# Editing a minibinder against a Francisella tularensis helicase

The target was a DEAD/DEAH box helicase family protein from Francisella tularensis, possibly a single domain of it.

Target sequence: TGTGNTFTYIKTIFEINTQFGKTKFIIVLPRTDIKQGVIQNIKLTDEYFYNEYGKHLKIIGYTGKDSLSEVQKIFIRNESDLTVLVSTNSA

Starting minibinder: MRFRGPRISPAEARAIARLARRLLGRLFPPDLSERTRRNARRIASRVLGRPVELRDGDVLKVDREGRLLAQFFVVPEEAVRQ

Co-folded model of the target and the binder:
Amino acid sequence: TGTGNTFTYIKTIFEINTQFGKTKFIIVLPRTDIKQGVIQNIKLTDEYFYNEYGKHLKIIGYTGKDSLSEVQKIFIRNESDLTVLVSTNSA
Amino acid sequence: MRFRGPRISPAEARAIARLARRLLGRLFPPDLSERTRRNARRIASRVLGRPVELRDGDVLKVDREGRLLAQFFVVPEEAVRQ
């Protein structure tokens, strides 16, 4: 399944943010069904990570057919927001 | 528009990579297939608004001038078959 794997990626994101202040992350996954599961898992664990780290992780589900200017606006413009862009290889 | 994150030192980049390797364990990205590298490079370049080079096992992406572009994770196929 891989649900424990998602938790590990997200914990790593929060640890890097906490220890080094980095805020922008990209995860590339092999298939679309896995991407949707990862996004759902991040939403389901949001309260847990907020209690542990005091921050929310903003998610961008990238399809490759999105308005690129809108994706870049969200991902790049607010440098302080902790953000992960989640994509597939085919995107 | 393009990302212009702060510059990081090689020592900080290595420290970040060590933390990521420790936390990810077996999930730490191994050597990526050429197809995976091409696709990840294309996606990162589009999203960041400029060409991005990836190396095998990179968790961290910086430009030639040492500025941080993104913290990057590519999930290997073996991690998704568990």
């Amino acid at each position: 399944t891989g649900t424990g794997n998602t938790f590990t990626y997200i914990k790593t994101i929060f640890e890097i943010n906490t220890q080094f202040g980095k805020t922008k992350f990209i995860i590339v996954l092999p298939r679309t069904d896995i991407k949707q599961g990862v996004i759902q898992n991040i939403k389901l664990t949001d309260e847990y990570f907020y209690n542990e780290y005091g921050k929310h992780l903003k998610i961008i589900g990238y399809t490759g057919k999105d308005s690129l200017s809108e994706v870049q606006k969200i991902f790049i413009r607010n440098e302080s927001d902790l953000t992960v862009l989640v994509s597939t290889n085919s995107a | 528009m393009r990302f212009r994150g702060p510059r990081i030192s090689p020592a900080e980049a290595r420290a970040i990579a060590r933390l990521a390797r420790r936390l990810l364990g077996r999930l730490f990205p191994p050597d990526l297939s050429e197809r995976t590298r091409r696709n990840a490079r294309r996606i990162a370049s589009r999203v960041l608004g400029r060409p991005v080079e990836l190396r095998d096992g990179d968790v961290l992406k910086v430009d030639r001038e040492g500025r941080l572009l993104a913290q990057f994770f590519v999930v290997p196929e073996e991690a998704v078959r568990q």

All structures and binding outcomes here were predicted by computation, not measured.

## Step 1: Ala20 to Trp, Leu24 to Gln, Leu27 to Ala

The binder's Ala20 grazed the target's Thr12 and Ile16, while Leu24 and Leu27 lay against target Thr8 and Tyr9. The call for this trio was that predicted binding fell sharply, so the starting design remained the running best.

Trp20 reached target Thr8 and Tyr9, and Gln24 formed hydrogen bonds to target Gly4 and Thr8, but Ala27 lost contact and the binder repositioned. The new bonds probably could not repay the loss of leucine packing, though no edit was isolated.

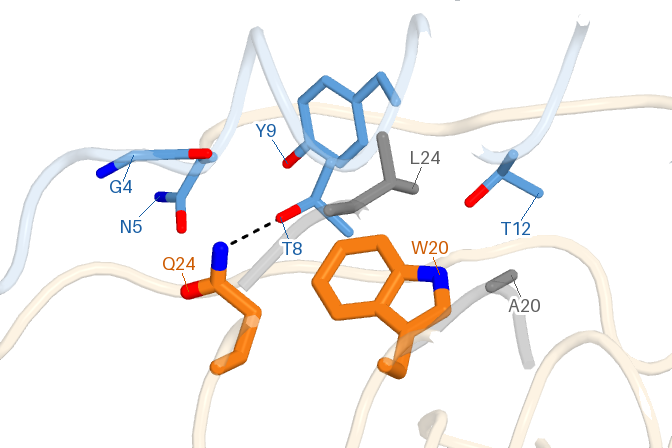
Leu24 to Gln and Ala20 to Trp near target Thr8, Tyr9 and Thr12, with old side chains gray, new ones orange and target residues blue. The close-ups each come from a single predicted structure, whose polar contacts are dashed; the text counts only contacts that most of the models share.

## Step 2: Arg42 to Phe, Phe73 to Val

The binder's Arg42 hydrogen-bonded to the backbone of target Asn89 and Ala91. Its Phe73 nestled among target Tyr9, Thr12, Ile13 and Phe25. As a result of these edits, predicted affinity was lost.

Phe42 made no lasting contact. Val73 kept a backbone bond to target Ile26 but left the aromatic ring's pocket, and the binder moved. Either loss could have been responsible.

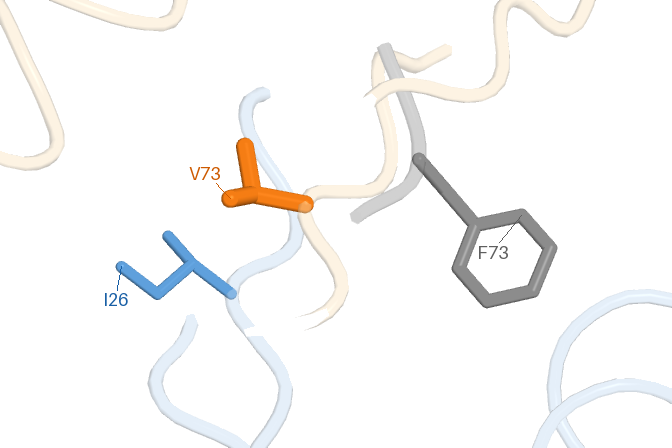
Phe73 to Val beside target Ile26, with the old binder overlaid on the new pose.

## Step 3: Gln71 to Glu

The binder's Gln71 touched target Lys22 and Phe25, and its backbone paired with target Lys24 and Ile26. This variant gave a predicted affinity loss.

Glu71 kept all those contacts, so they did not explain the result. Partly burying a charge may have been costly, since no salt bridge formed with the nearby lysines.

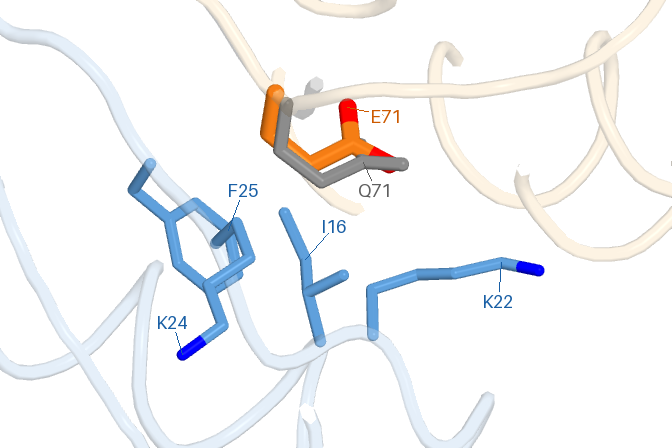
Gln71 to Glu among target Ile16, Lys22, Lys24 and Phe25.

## Step 4: Phe3 to Thr

Phe3, in a binder loop, rested on target Lys24 and Ile76. Relative to the running best, the edit left the modelled association about the same, and it was not adopted.

Thr3 made no lasting contact, which suggested that the ring had contributed little despite touching the target.

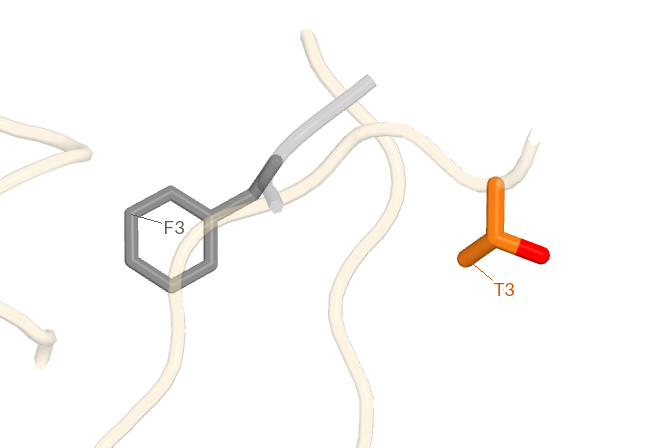
Phe3 to Thr in an overlay, with no target residue close enough to draw.

## Step 5: Asp58 to Gln, Glu65 to Asp, Phe72 to Val

Of these binder residues, only Phe72 touched the target, at Ile26. The variant was expected to bind more tightly than the running best, and replaced it with all three edits.

Val72 still met target Ile26, binder Val47 gained contact with target Val71, and the other edited residues stayed off the interface. Valine favors strands and may have suited this one, but the credit could not be divided.

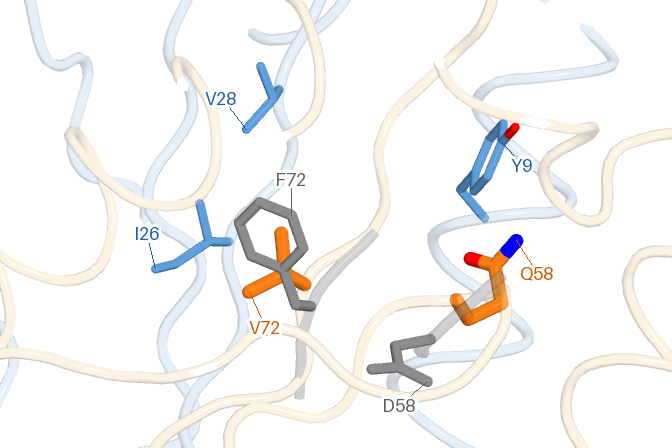
Phe72 to Val and Asp58 to Gln, shown with target Tyr9, Ile26 and Val28.

## Step 6: Asn39 to Tyr, Leu68 to Gln

The binder's Asn39 brushed target Asn89, and its Leu68 leaned on target Lys22. In the computational screen, this pair was predicted to weaken binding.

Tyr39 touched target Val28, Asn89 and Ala91 and hydrogen-bonded to Ser87 and Thr88. However, Gln68 left target Lys22 and the binder settled differently. A residue can apparently gain contacts while the interface as a whole suffers.

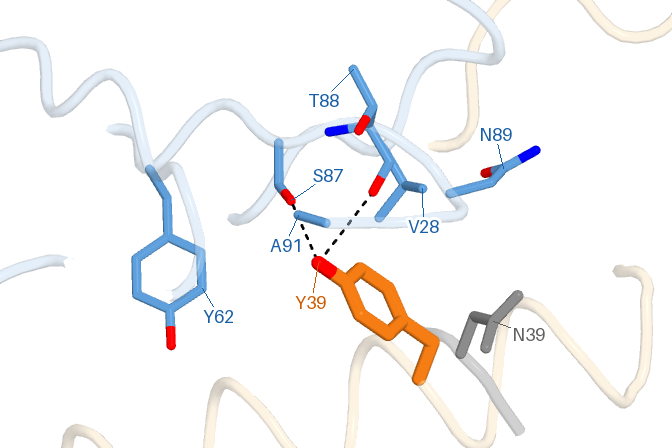
Asn39 to Tyr near target Val28, Ser87, Thr88, Asn89 and Ala91.

## Step 7: Arg50 to Gln

Arg50, in a binder loop, had no lasting contact with the target. This time the call was that predicted binding rose, and Gln50 joined the running best.

Gln50 did not touch the target either, but the binder's Arg46 gained a hydrogen bond to the backbone of target Gly64. Any benefit was probably indirect, perhaps from removing a positive charge near Arg46.

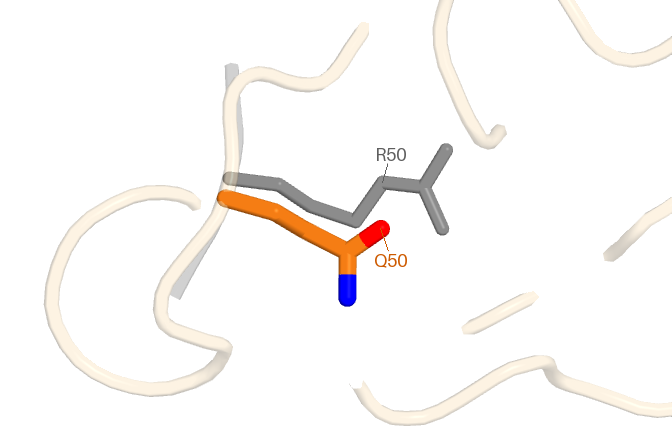
Arg50 to Gln, with no target residue close enough to draw.

## Step 8: Glu12 to Asp, Leu27 to Val, Val74 to Glu

The binder's Glu12 touched target Phe20 and formed a salt bridge with Lys22. Leu27 covered target Asn5, Thr8 and Tyr9, and Val74 skimmed target Val28. With these edits, much predicted affinity was lost.

The complex could not be modelled reliably, so new contacts were unknown. Shortening two contacting side chains and placing a charge near a hydrophobic strand were all plausible causes.

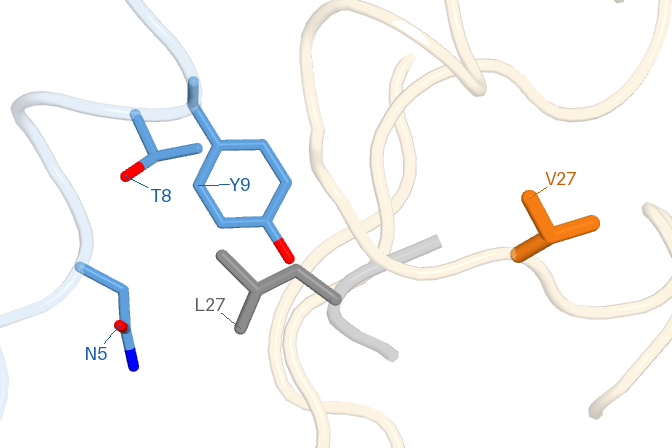
Leu27 to Val near target Asn5, Thr8 and Tyr9, with the variant laid onto the earlier pose.

## Step 9: Gly49 to Gln, Leu69 to Ile

The binder's Gly49 and Leu69 lightly touched target Gln72 and Lys24, respectively. The variant showed a large predicted affinity loss.

Gln49 lay against target Gln72 and Ile69 remained marginal, while binder Arg46 lost its backbone bond to that glutamine. These changes hardly explained so large a drop. The loop after the binder's second helix may have needed glycine's backbone freedom.

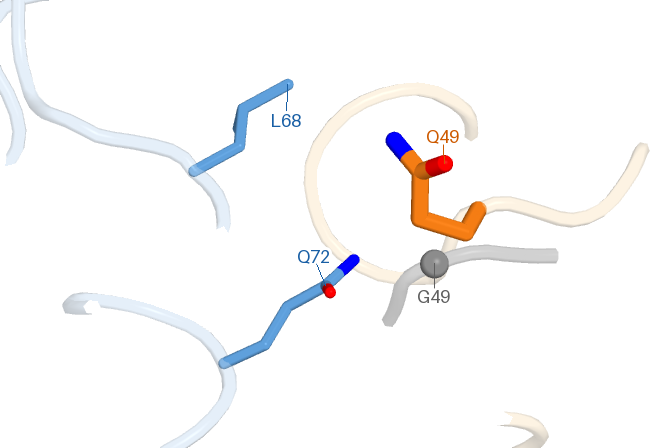
Gly49 to Gln beside target Leu68 and Gln72.

## Step 10: Asp63 to Gln

Asp63 sat in a binder loop without lasting target contact. Relative to the running best, the edit weakened the modelled association.

Gln63 also stayed off the target, yet the binder changed position. Aspartate often stabilizes turns by bonding to nearby backbone, so it may have held the loop in shape.

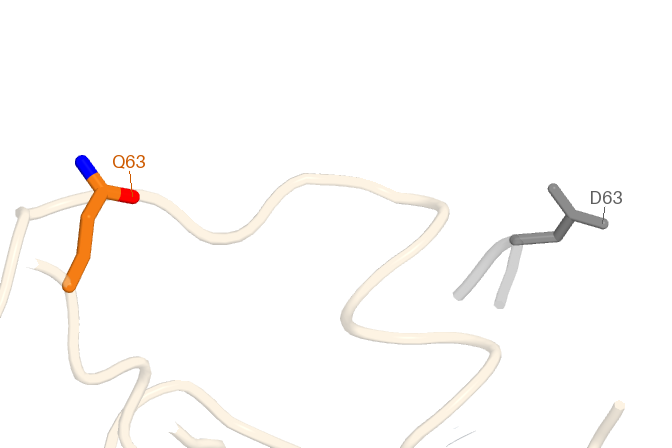
Asp63 to Gln in an overlay, with no target residue close enough to draw.

## Step 11: Leu27 to Asn, Val47 to Leu

The binder's Leu27 covered target Asn5, Thr8 and Tyr9, while Val47 fitted among target Tyr62, Val71, Phe75 and Leu85. The variant was expected to bind less tightly than the running best.

Asn27 only grazed its neighbors. Leu47 reached target Ile26 but lost Tyr62 and Val71. Polarity at the first site, extra length at the second, or both may have spoiled the fit.

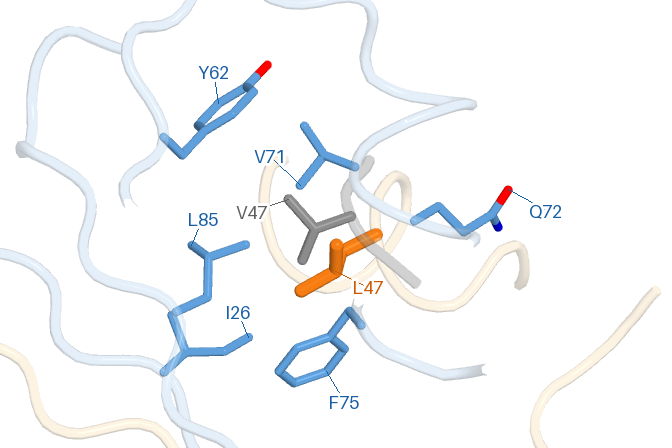
Val47 to Leu among target Ile26, Tyr62, Val71, Phe75 and Leu85.

## Step 12: Val75 to Thr

The binder's Val75 touched target Tyr9, Leu29 and Pro30 and paired with the backbone of Val28. In the screen, this edit was predicted to weaken binding greatly.

Thr75 kept the backbone pairing but lost target Pro30. Threonine has nearly valine's shape, with a hydroxyl replacing a methyl, so the likely cost was burying a polar group in a hydrophobic site.

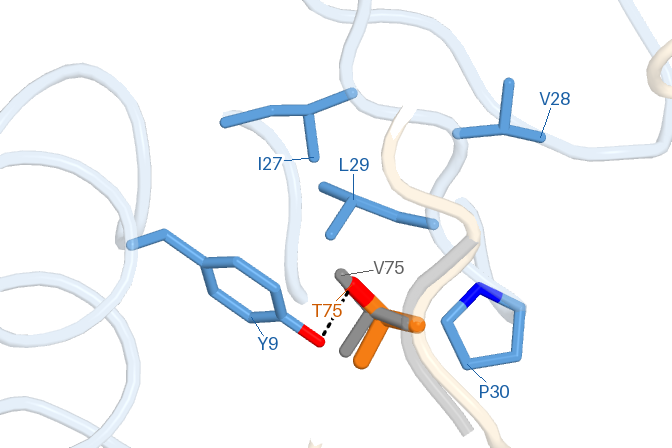
Val75 to Thr near target Tyr9, Val28, Leu29 and Pro30.

## Step 13: Ala70 to Gly

Ala70, in the binder's third strand, rested against target Lys24. The call here was that predicted binding went down.

Gly70 scarcely reached that lysine. Losing the methyl probably removed some packing and loosened the strand that paired with the target.

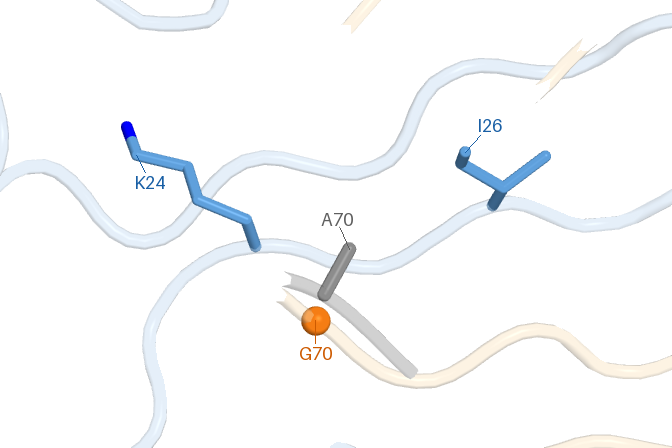
Ala70 to Gly beside target Lys24 and Ile26.

## Step 14: Ala20 to Ile, Glu78 to Ala

The binder's Ala20 grazed target Thr12 and Ile16, and Glu78 had no lasting contact. As a result of these edits, predicted affinity was gained, and both entered the running best.

Ile20 settled against target Ile16, a contact the binder's own Ile16 gave up, while Ala78 stayed off the interface. A moderately larger hydrophobic residue plausibly filled space between the helices, though Ala78 may have contributed.

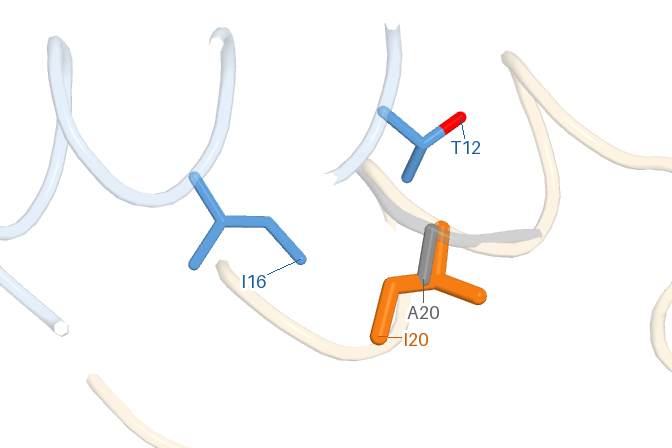
Ala20 to Ile beside target Thr12 and Ile16.

## Step 15: Gly5 to Ala, Ala79 to Glu

The binder's Gly5 had no lasting target contact, and the backbone of Ala79 hydrogen-bonded to target Asn5. This variant gave a predicted affinity loss.

Ala5 stayed off the target. Glu79 hydrogen-bonded to target Tyr9, but binder Leu27 lost target Asn5 and Thr8, and Leu24 lost target Thr12. The glutamate may have crowded out useful packing, although the edits were not separated.

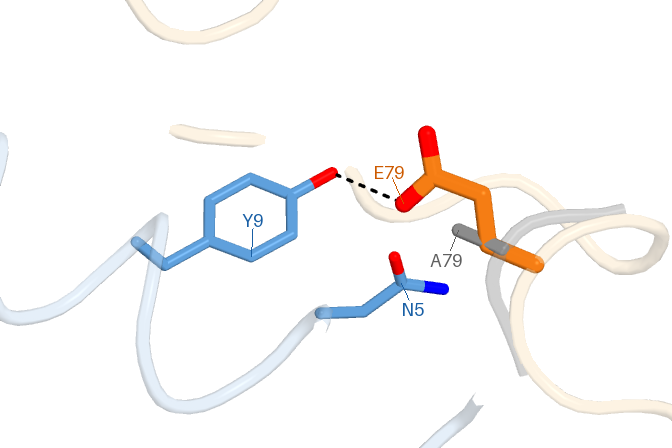
Ala79 to Glu near target Asn5 and Tyr9.

## Step 16: Leu27 to Glu

The binder's Leu27 lay across target Asn5, Thr8 and Tyr9, with a backbone hydrogen bond to Tyr9. Relative to the running best, this edit weakened the modelled association.

Glu27 held no lasting contact, and binder Leu24 lost target Thr12. This lone edit supported what the Ala, Val and Asn variants had hinted: the site seemed to need leucine's reach and hydrophobicity together.

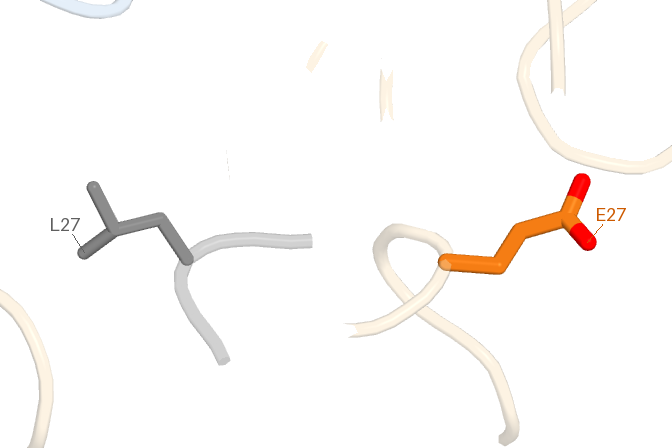
Leu27 to Glu in an overlay, with no target residue close enough to draw.

## Step 17: Phe3 to Arg, Leu23 to Asp

The binder's Phe3 touched target Lys24, Ile76 and Glu79, and its Leu23 lay against target Thr12 and Glu15. The variant was expected to bind far less tightly than the running best.

Arg3 lost contact, Asp23 only skimmed the target, and binder Leu27 and Phe73 both lost target Tyr9. Since position 3 had tolerated threonine, Asp23 was the likelier culprit, replacing hydrophobic packing with a negative charge near target Glu15.

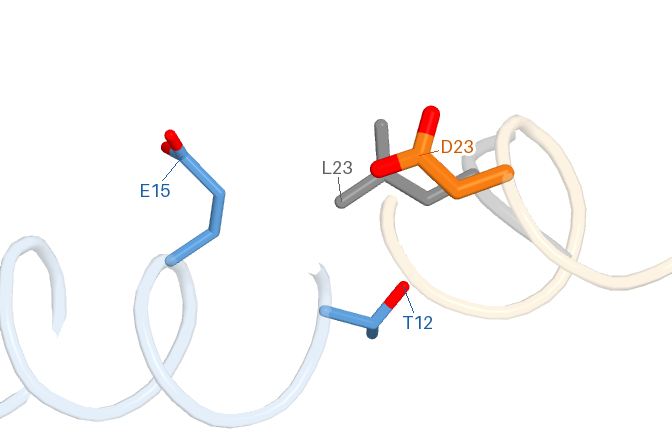
Leu23 to Asp beside target Thr12 and Glu15.

## The final design

The overall best came from step 14 and carried Ala20 to Ile, Arg50 to Gln, Asp58 to Gln, Glu65 to Asp, Phe72 to Val and Glu78 to Ala. It was predicted to bind far better than the start, with a confidently modelled interface.

Final sequence: MRFRGPRISPAEARAIARLIRRLLGRLFPPDLSERTRRNARRIASRVLGQPVELRDGQVLKVDRDGRLLAQVFVVPEAAVRQ

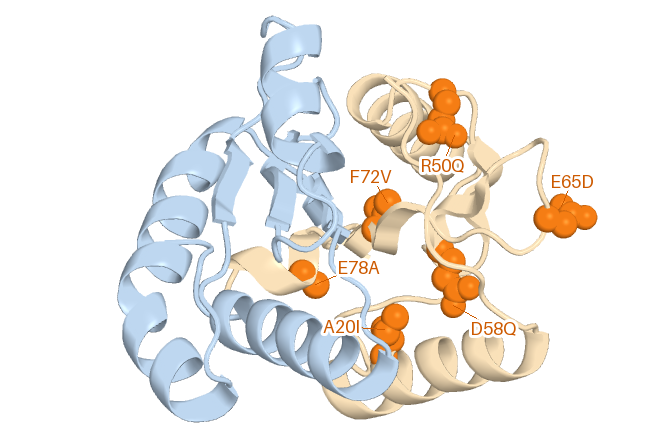
The final complex, with the target pale blue, the binder pale orange and side chains that differ from the start as orange spheres.

## What this target wants from a binder

The predictions favored a binder strand paired with the backbone of target Lys24, Ile26 and Val28. Along it, they favored Ala over Gly at binder position 70, neutral Gln over Glu at 71, and strictly nonpolar Val at 75. Val at 72 and aromatic Phe at 73 also featured, on evidence from combined edits.

Against the target helix running from Asn5 to Phe20, the models favored aliphatic binder residues: Ile20, Leu23, Leu24 and, most clearly, Leu27. Compact Val47 appeared to suit the patch around target Tyr62 and Phe75, with binder Arg42 and Arg46 bonding to target backbone nearby. Away from direct contact, Gln50 and Asp63 were preferred, while Phe3 seemed dispensable.

The predictions argued against putting polar or charged groups into the hydrophobic contacts, trimming the side chains that filled them, or accepting a new hydrogen bond at the expense of existing packing.